# A nanobody against a Chloroflexota response regulator

A glycine in a β-strand, with no side chain to shield its backbone, lies in the middle of this site on a Chloroflexota response regulator, flanked by helices bearing hydrophobic and charged residues. Every structure and binding effect described here comes from computation, and none from laboratory measurement.

Target sequence: MNQRLQILSIEDDPEMSGLIQLIFERLGHRVIGAKRGEFGLEFIKSLQPDILLLDIMLPDINGWEIYRQMKEDEDLADIPVIIVSARSQARDAAAGLKVVGNDQYVEKPFDVQKLVGAVDRVLEAVA

Starting nanobody: QVQLQESGGGLVQAGGSLRLSCAASERIDSSDTMGWFRQGPGKEREFAAAIIWSDGITYYADSVKGRFTISRDNDKNTVYLQMNSLKPDDTAVYYCAAIRSSYRYLTPADEDYGYWGQGTQVTVSS

Folding the sequences together gives this model.
Amino acid sequence: MNQRLQILSIEDDPEMSGLIQLIFERLGHRVIGAKRGEFGLEFIKSLQPDILLLDIMLPDINGWEIYRQMKEDEDLADIPVIIVSARSQARDAAAGLKVVGNDQYVEKPFDVQKLVGAVDRVLEAVA
Amino acid sequence: QVQLQESGGGLVQAGGSLRLSCAASERIDSSDTMGWFRQGPGKEREFAAAIIWSDGITYYADSVKGRFTISRDNDKNTVYLQMNSLKPDDTAVYYCAAIRSSYRYLTPADEDYGYWGQGTQVTVSS
């Protein structure tokens, strides 16, 4: 179904944030940005987004720490997450930094279809 | 360059209500964010509330959640802060602030707001 989704994007780069908003609003979704990781969990709790796009390369805090804390929180653990990162997924996995469940990892740079495809995949939990 | 003008401050008894207004000198764009901050005696300036102009999505500091309501009036180019159940600890200078941005985002961090009003005093007496 063509449901409007609320997407929270934690991303400090204004050009990337603008691009993400442009991509998903053209698909009929709502995107709200946050620039700082230190407020990320409070925003996630307050907004209860349908999907979180999380850049782990934030200037203030390790985005993997945000990811771990939200997955440990019973009220937040079921929110689908797409990690978006300039770091190699293989390198992070070797360091024990992996997504869980149906969450996705998207490396930068990405084309539009790769990001949209990751959103489709996190929503395919049950058919 | 947008200029922000607060009004509506004053003296009120504890338990009372007050509504602050902030008029913007220019049209506020759909992706802009408006916020209220406050600075009490001897304290650092702290975040109170924010609203994304286009969607009306709001975010509140825990200390005011449930008592304060931020809202906007597009036709008047004005943002409001309705303050109910006021306590002496709410005594502060209240500042209106704005983010002008090409994308929508929320933040409680005062350094992210580029435009500020002069402030309006709210005093809550016992």
């Amino acid at each position: 179904m063509n449901q409007r989704l609320q997407i929270l994007s934690i991303e400090d780069d204004p050009e990337m944030s603008g691009l993400i908003q442009l991509i998903f609003e053209r698909l009929g979704h709502r995107v709200i940005g946050a620039k700082r990781g230190e407020f990320g969990l409070e925003f996630i709790k307050s907004l209860q987004p349908d999907i979180l796009l999380l850049d782990i390369m934030l200037p203030d805090i390790n985005g993997w720490e945000i990811y771990r804390q939200m997955k440990e929180d019973e009220d937040l653990a079921d929110i689908p997450v797409i990690i978006v990162s300039a770091r190699s997924q293989a390198r992070d996995a070797a360091a024990g930094l992996k997504v869980v469940g149906n969450d996705q990892y998207v490396e930068k740079p990405f084309d539009v279809q790769k990001l949209v495809g990751a959103v489709d995949r996190v929503l395919e939990a049950v058919a | 360059q947008v200029q922000l003008q607060e009004s509506g401050g004053g003296l009120v008894q504890a338990g009372g209500s007050l509504r602050l207004s902030c008029a913007a000198s220019e049209r506020i764009d759909s992706s802009d964010t408006m916020g209220w901050f406050r600075q009490g005696p001897g304290k650092e300036r702290e975040f109170a509330a924010a609203i994304i102009w286009s969607d009306g999505i709001t975010y509140y500091a825990d200390s005011v959640k449930g008592r304060f309501t931020i809202s906007r009036d597009n036709d008047k180019n004005t943002v409001y802060l309705q303050m109910n159940s006021l306590k002496p600890d709410d005594t502060a200078v209240y500042y209106c602030a704005a983010i002008r941005s090409s994308y929508r985002y929320l933040t409680p961090a005062d350094e992210d707001y580029g435009y500020w009003g002069q402030g309006t005093q709210v005093t809550v007496s016992s």

Numbering runs sequentially along each chain, without an antibody scheme. Residues named below position 50 are the target's, and those above are the nanobody's. Each mutant is compared with the parent sequence, the best design up to that point.

1. What do p.Ser54Arg, p.Arg104Val and p.Tyr105Phe do? In CDR2, Ser54 has no steady contact. In CDR3, Arg104 pairs with target Glu25 and hydrogen-bonds to the Val31 backbone, while Tyr105 rests on Gly33 and Lys35. The mutant is predicted to bind better and becomes the parent sequence. Arg54 takes over Glu25 and Val31, despite the like charge of nearby Arg30. Val104 keeps the backbone hydrogen bonds to Gln21 and Gly33, and Phe105 keeps the packing. CDR2 may be the better place from which to reach Glu25.

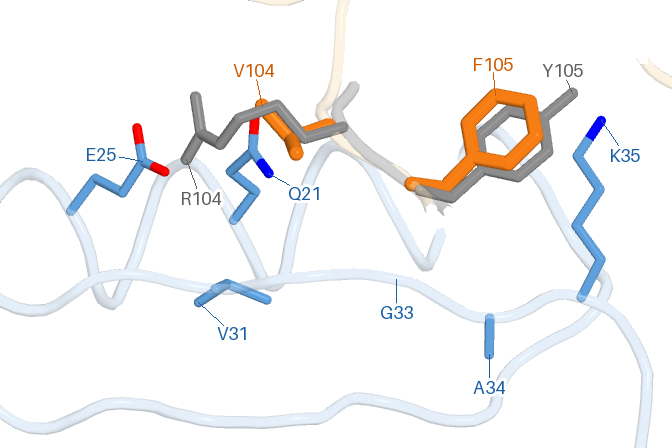
The p.Arg104Val and p.Tyr105Phe substitutions near target Glu25, Gly33 and Lys35, with old side chains gray, new ones orange and target residues blue. Each close-up shows one of several predicted models, with close polar atoms joined by dashes; the text goes by what most predictions agree on, which may be fewer bonds.

2. How do p.Asp55Tyr, p.Val104Ser and p.Thr107Ile fare? Asp55 grazes target Arg30, Thr107 grazes Arg36 and Phe43, and Val104 lies against Gln21. The combination is computed to be strongly unfavorable. No reliable pose emerges. Serine may hold the extended backbone beside Gly33 less well than β-branched valine.

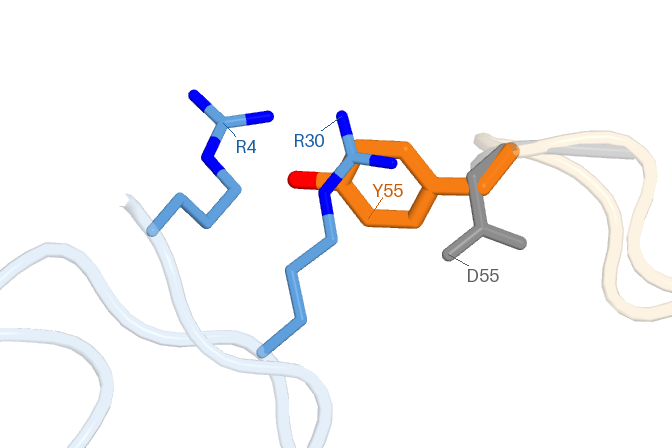
The p.Asp55Tyr substitution, overlaid on the parent's pose, near target Arg4 and Arg30.

3. What follows from p.Arg54Tyr, p.Leu106Met and p.Glu111Tyr? Arg54 and Glu111 form salt bridges with target Glu25 and Arg36, and Leu106 sits against Phe43. This mutant is far less likely to bind, by the model. Its placement is uncertain, but neutral tyrosines cannot replace either charge pair, a plausible cause.

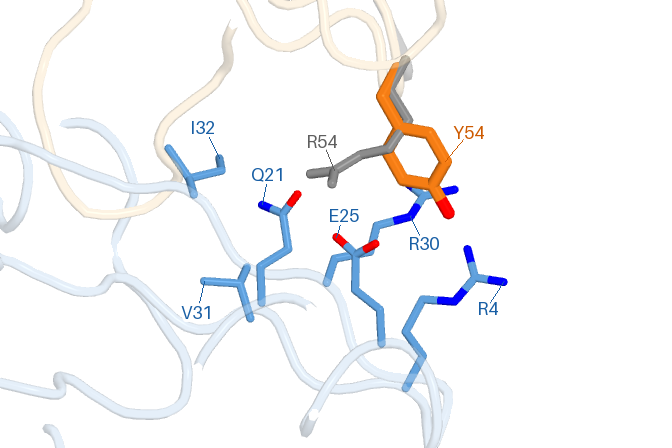
The p.Arg54Tyr substitution, overlaid on the parent's pose, near target Glu25, Arg30 and Val31.

4. What is the effect of p.Pro108Ile, p.Glu111Asp and p.Asp112Glu? Pro108 covers target Phe39 and Phe43, and both acids pair with Arg36. The set is expected to help and is carried forward. Ile108 meets the same rings, both salt bridges survive, and Val104 gains contact with Ile32. Isoleucine may fit the aromatic patch more snugly, though its share is not isolated.

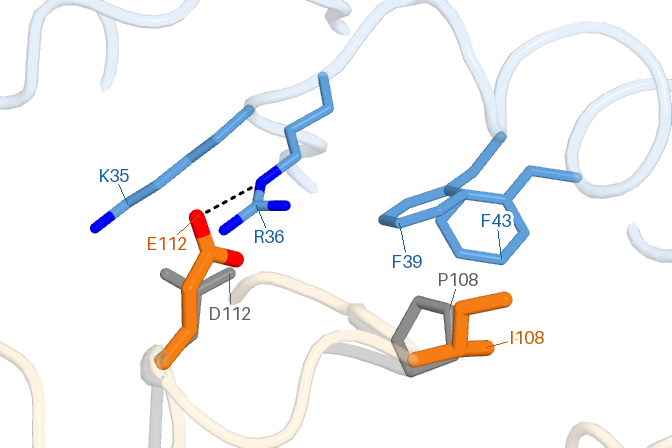
The p.Pro108Ile and p.Asp112Glu substitutions near target Arg36, Phe39 and Phe43.

5. What happens with p.Val104Tyr, p.Ile108His and p.Asp111Gln? Val104 touches target Ile32, Ile108 touches both phenylalanines, and Asp111 pairs with Arg36. Together the substitutions are predicted to weaken binding greatly. The model finds no dependable arrangement. Crowding at 104, polarity at 108 or the missing charge could each contribute.

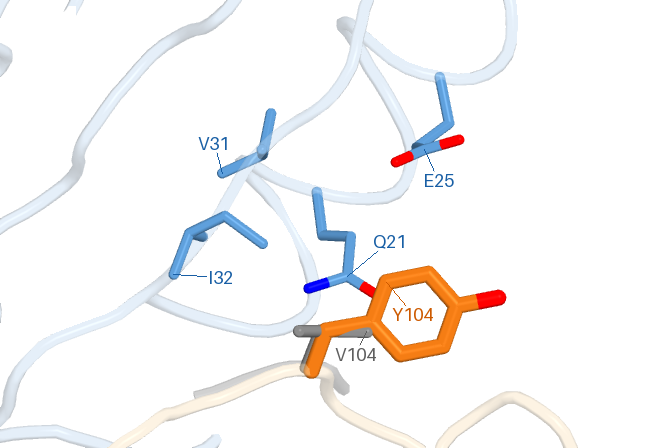
The p.Val104Tyr substitution with target Gln21, Glu25, Val31 and Ile32.

6. How does the interface respond to p.Ile52Thr, p.Arg54Tyr and p.Ile108Leu? Ile52 contacts target Ile32, Arg54 holds Glu25 and Val31, and Ile108 lies on the phenylalanines. The mutant is predicted to bind much worse. Leu108 preserves its contacts, but Thr52 hardly reaches Ile32 and Tyr54 has no stable partner. A new Glu112 salt bridge to Lys35 apparently cannot offset the looser CDR2.

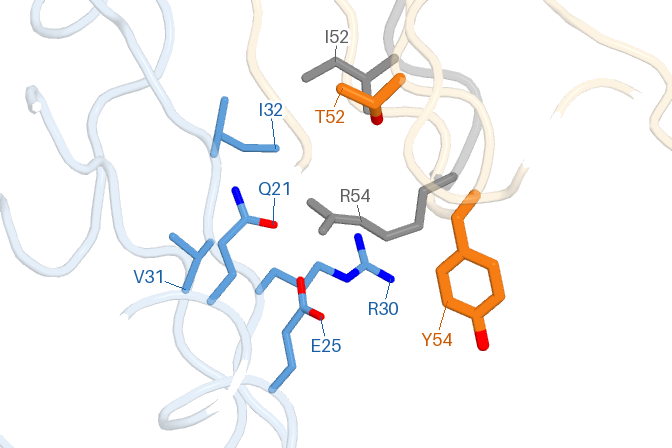
The p.Arg54Tyr and p.Ile52Thr substitutions near target Glu25, Arg30 and Ile32.

7. What comes of p.Ile52Leu, p.Tyr103Trp and p.Thr107Ser? Ile52 meets target Ile32, Tyr103 spans Pro14, Ser17, Gly18 and Gln21, and Thr107 brushes the phenylalanines. The change is computed to be favorable, giving a new parent sequence. Leu52 retains Ile32, and Ser107 stays peripheral. Trp103 lies over Gly18, Gln21 and Leu22, while Phe105 picks up Ser17. The larger indole may cover this helix better, since glycine leaves room for a flat ring.

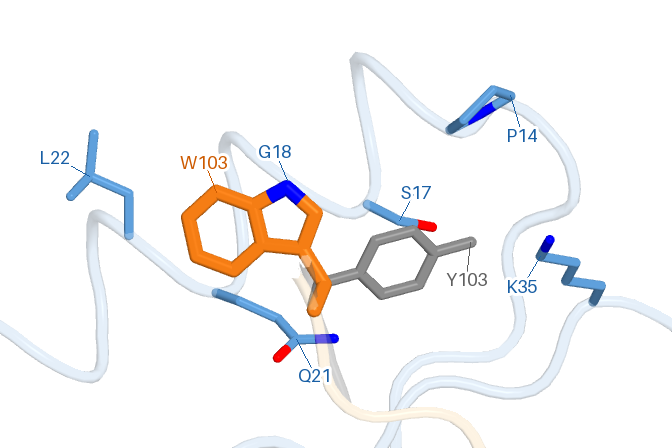
The p.Tyr103Trp substitution near target Gly18, Gln21 and Leu22.

8. Where do p.Arg54Val, p.Tyr59Val and p.Ile108Phe lead? Arg54 pairs with target Glu25, Tyr59 leans on Phe43 and Ser46, and Ile108 covers Phe39 and Phe43. They are expected to hurt badly. Val54 only skims Arg30, and Val59 trades Phe43 for Leu47. Those losses probably outweigh Phe108's added reach to Glu42 and a new salt bridge from Asp55 to Arg30.

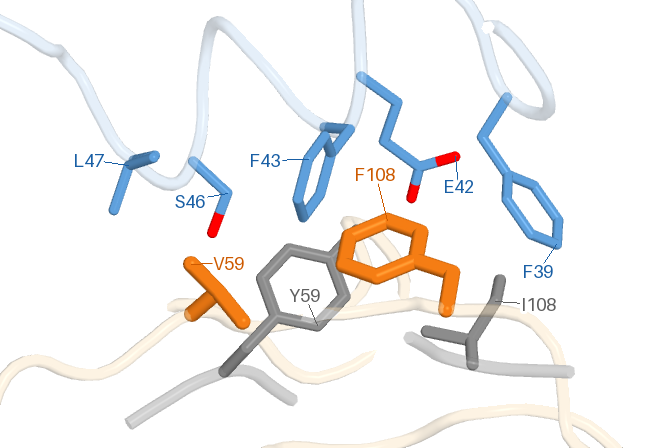
The p.Ile108Phe and p.Tyr59Val substitutions near target Phe39, Phe43 and Ser46.

9. What about p.Phe105Leu, p.Leu106Phe and p.Ala109Tyr? Phe105 touches target Ser17, Gly33 and Lys35, Leu106 touches Phe43, and Ala109 touches Phe39. The mutant is less likely to bind, by the model. Leu105 exchanges Ser17 for Ala34, Phe106 spreads onto Phe39, and Tyr109 reaches Arg36 and hydrogen-bonds to the Phe39 backbone. Ile108 loses Phe43, suggesting that the new rings crowd the patch.

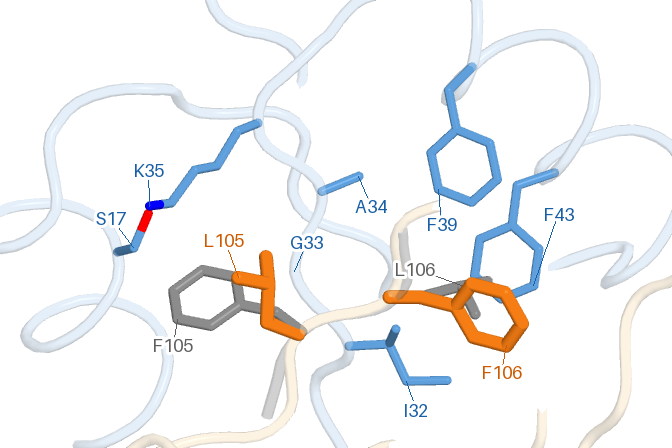
The p.Leu106Phe and p.Phe105Leu substitutions near target Gly33, Lys35, Phe39 and Phe43.

10. What results from p.Asp55Thr, p.Ile57Tyr and p.Phe105Gln? Asp55 and Ile57 make only glancing contacts, including target Arg30 and Leu47 respectively, whereas Phe105 lies across Ser17, Gly33 and Lys35. Binding is predicted to weaken sharply. Thr55 settles against Arg30, and Tyr57 meets Leu47 and hydrogen-bonds to Ser46, but Gln105 keeps only Gly33. Flexible, polar glutamine is probably a poor replacement for the ring.

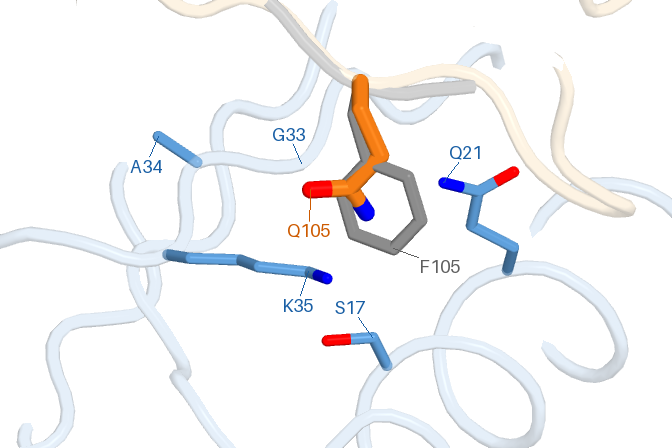
The p.Phe105Gln substitution near target Ser17, Gly33 and Lys35.

11. How do p.Arg54Ser, p.Ala109Phe and p.Asp111Glu compare? Arg54 engages target Glu25 and Val31, Ala109 meets Phe39, and Asp111 pairs with Arg36. The set is computed to be highly unfavorable. Glu111 keeps its bridge, but Ser54 only hydrogen-bonds to Arg30. Unlike in the starting design, no Arg104 is there to serve Glu25, which may explain the drop. Phe109 adds Arg36 and Glu38, while Ile108 again loses Phe43.

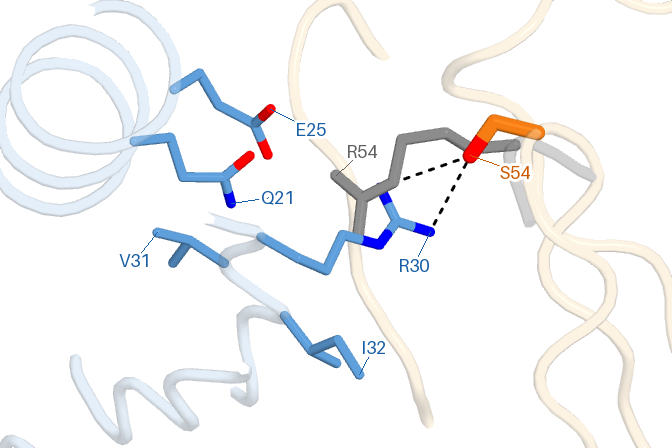
The p.Arg54Ser substitution near target Glu25, Arg30 and Val31.

12. What do p.Tyr59Lys, p.Leu106Gln and p.Asp111Tyr bring? Tyr59 and Leu106 both contact target Phe43, and Asp111 pairs with Arg36. The mutant is predicted to bind far worse. No convincing pose is found, perhaps because charged or polar groups replace the cover over Phe43 while a salt bridge is removed.

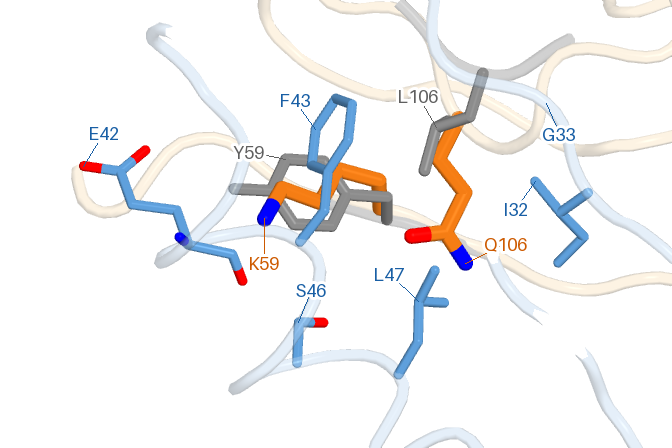
The p.Leu106Gln and p.Tyr59Lys substitutions, overlaid on the parent's pose, near target Gly33, Phe43 and Ser46.

13. What is the outcome of p.Arg54Tyr, p.Tyr59Pro and p.Leu106His? The original residues supply the bridge to target Glu25 and contacts with Phe43. Replacing them is expected to hurt severely. The complex cannot be placed with confidence. Besides removing those side chains, the mutant introduces a proline that may distort the nanobody's strand.

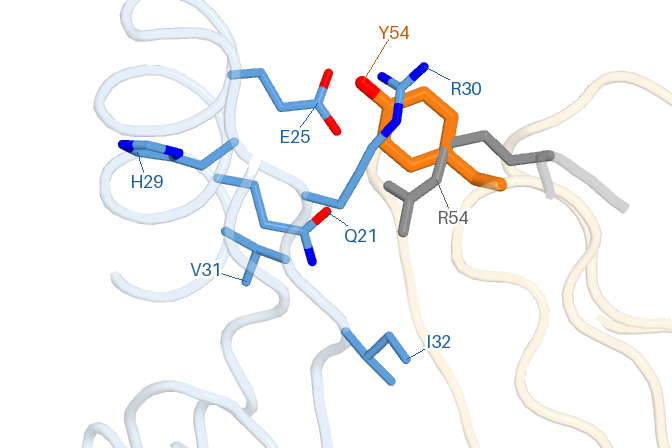
The p.Arg54Tyr substitution, overlaid on the parent's pose, near target Glu25, Arg30 and Val31.

14. What changes with p.Arg54Tyr, p.Phe105Met and p.Ile108Leu? Arg54 pairs with target Glu25, Phe105 spans Ser17, Gly33 and Lys35, and Ile108 covers the phenylalanines. By the model, the mutant is much less likely to bind. Leu108 holds its contacts, Met105 swaps Ser17 for Ala34, and Trp103 loses Leu22. Tyr54 merely brushes Arg4 and Arg30, so the abandoned Glu25 is again a likely factor.

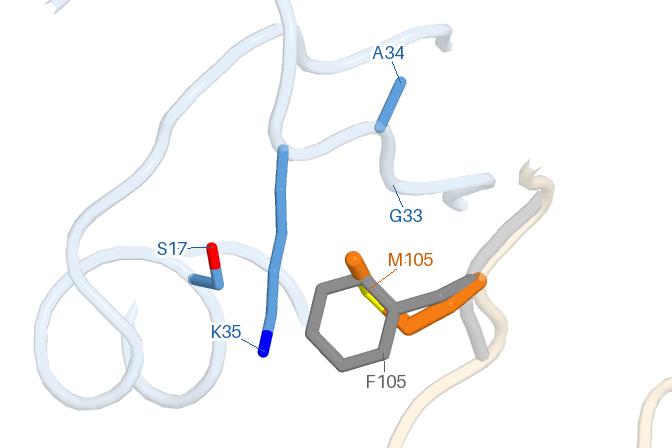
The p.Phe105Met substitution near target Ser17, Gly33, Ala34 and Lys35.

15. How do p.Leu52Pro, p.Tyr59Gly and p.Leu106His play out? Leu52 rests on target Ile32, and Tyr59 and Leu106 on Phe43. The trio is computed to be very unfavorable. No trustworthy pose results. Hydrophobic cover is probably lost, and proline and glycine may also unsettle CDR2.

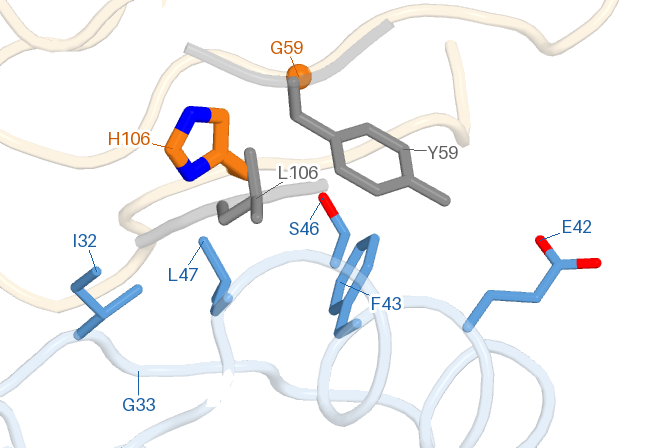
The p.Leu106His and p.Tyr59Gly substitutions, overlaid on the parent's pose, near target Ile32, Phe43 and Ser46.

The best design is mutant 7, which also carries the substitutions of mutants 1 and 4. It is predicted to bind far better than the starting nanobody, with a confidently modelled interface.

Final nanobody: QVQLQESGGGLVQAGGSLRLSCAASERIDSSDTMGWFRQGPGKEREFAAAILWRDGITYYADSVKGRFTISRDNDKNTVYLQMNSLKPDDTAVYYCAAIRSSWVFLSIADDEYGYWGQGTQVTVSS

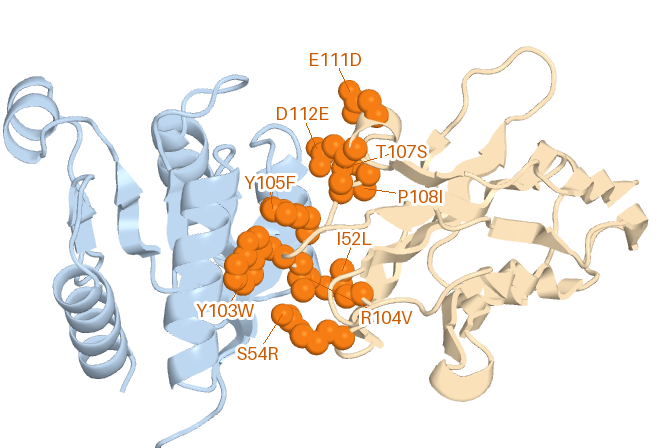
The final complex, with the target pale blue, the nanobody pale orange and side chains that differ from the start as orange spheres.

Because substitutions come in groups, single positions are judged by inference. The predictions favor a CDR3 whose backbone at 104 and 106 pairs with target Gly33, with tryptophan at 103 over the Gly18 helix and phenylalanine at 105 across Ser17, Gly33 and Lys35. They favor an aliphatic residue at 52 against Ile32, and Tyr59, Leu106, Ile108 and a small Ala109 around Phe39 and Phe43. Charges are best matched by arginine at 54 for Glu25 and an acid at 111 for Arg36, with Glu112 finishing against Lys35. The predictions disfavor leaving Glu25 unpaired, removing the acid at 111, placing polar side chains on the phenylalanine patch, or crowding it with a ring at 109.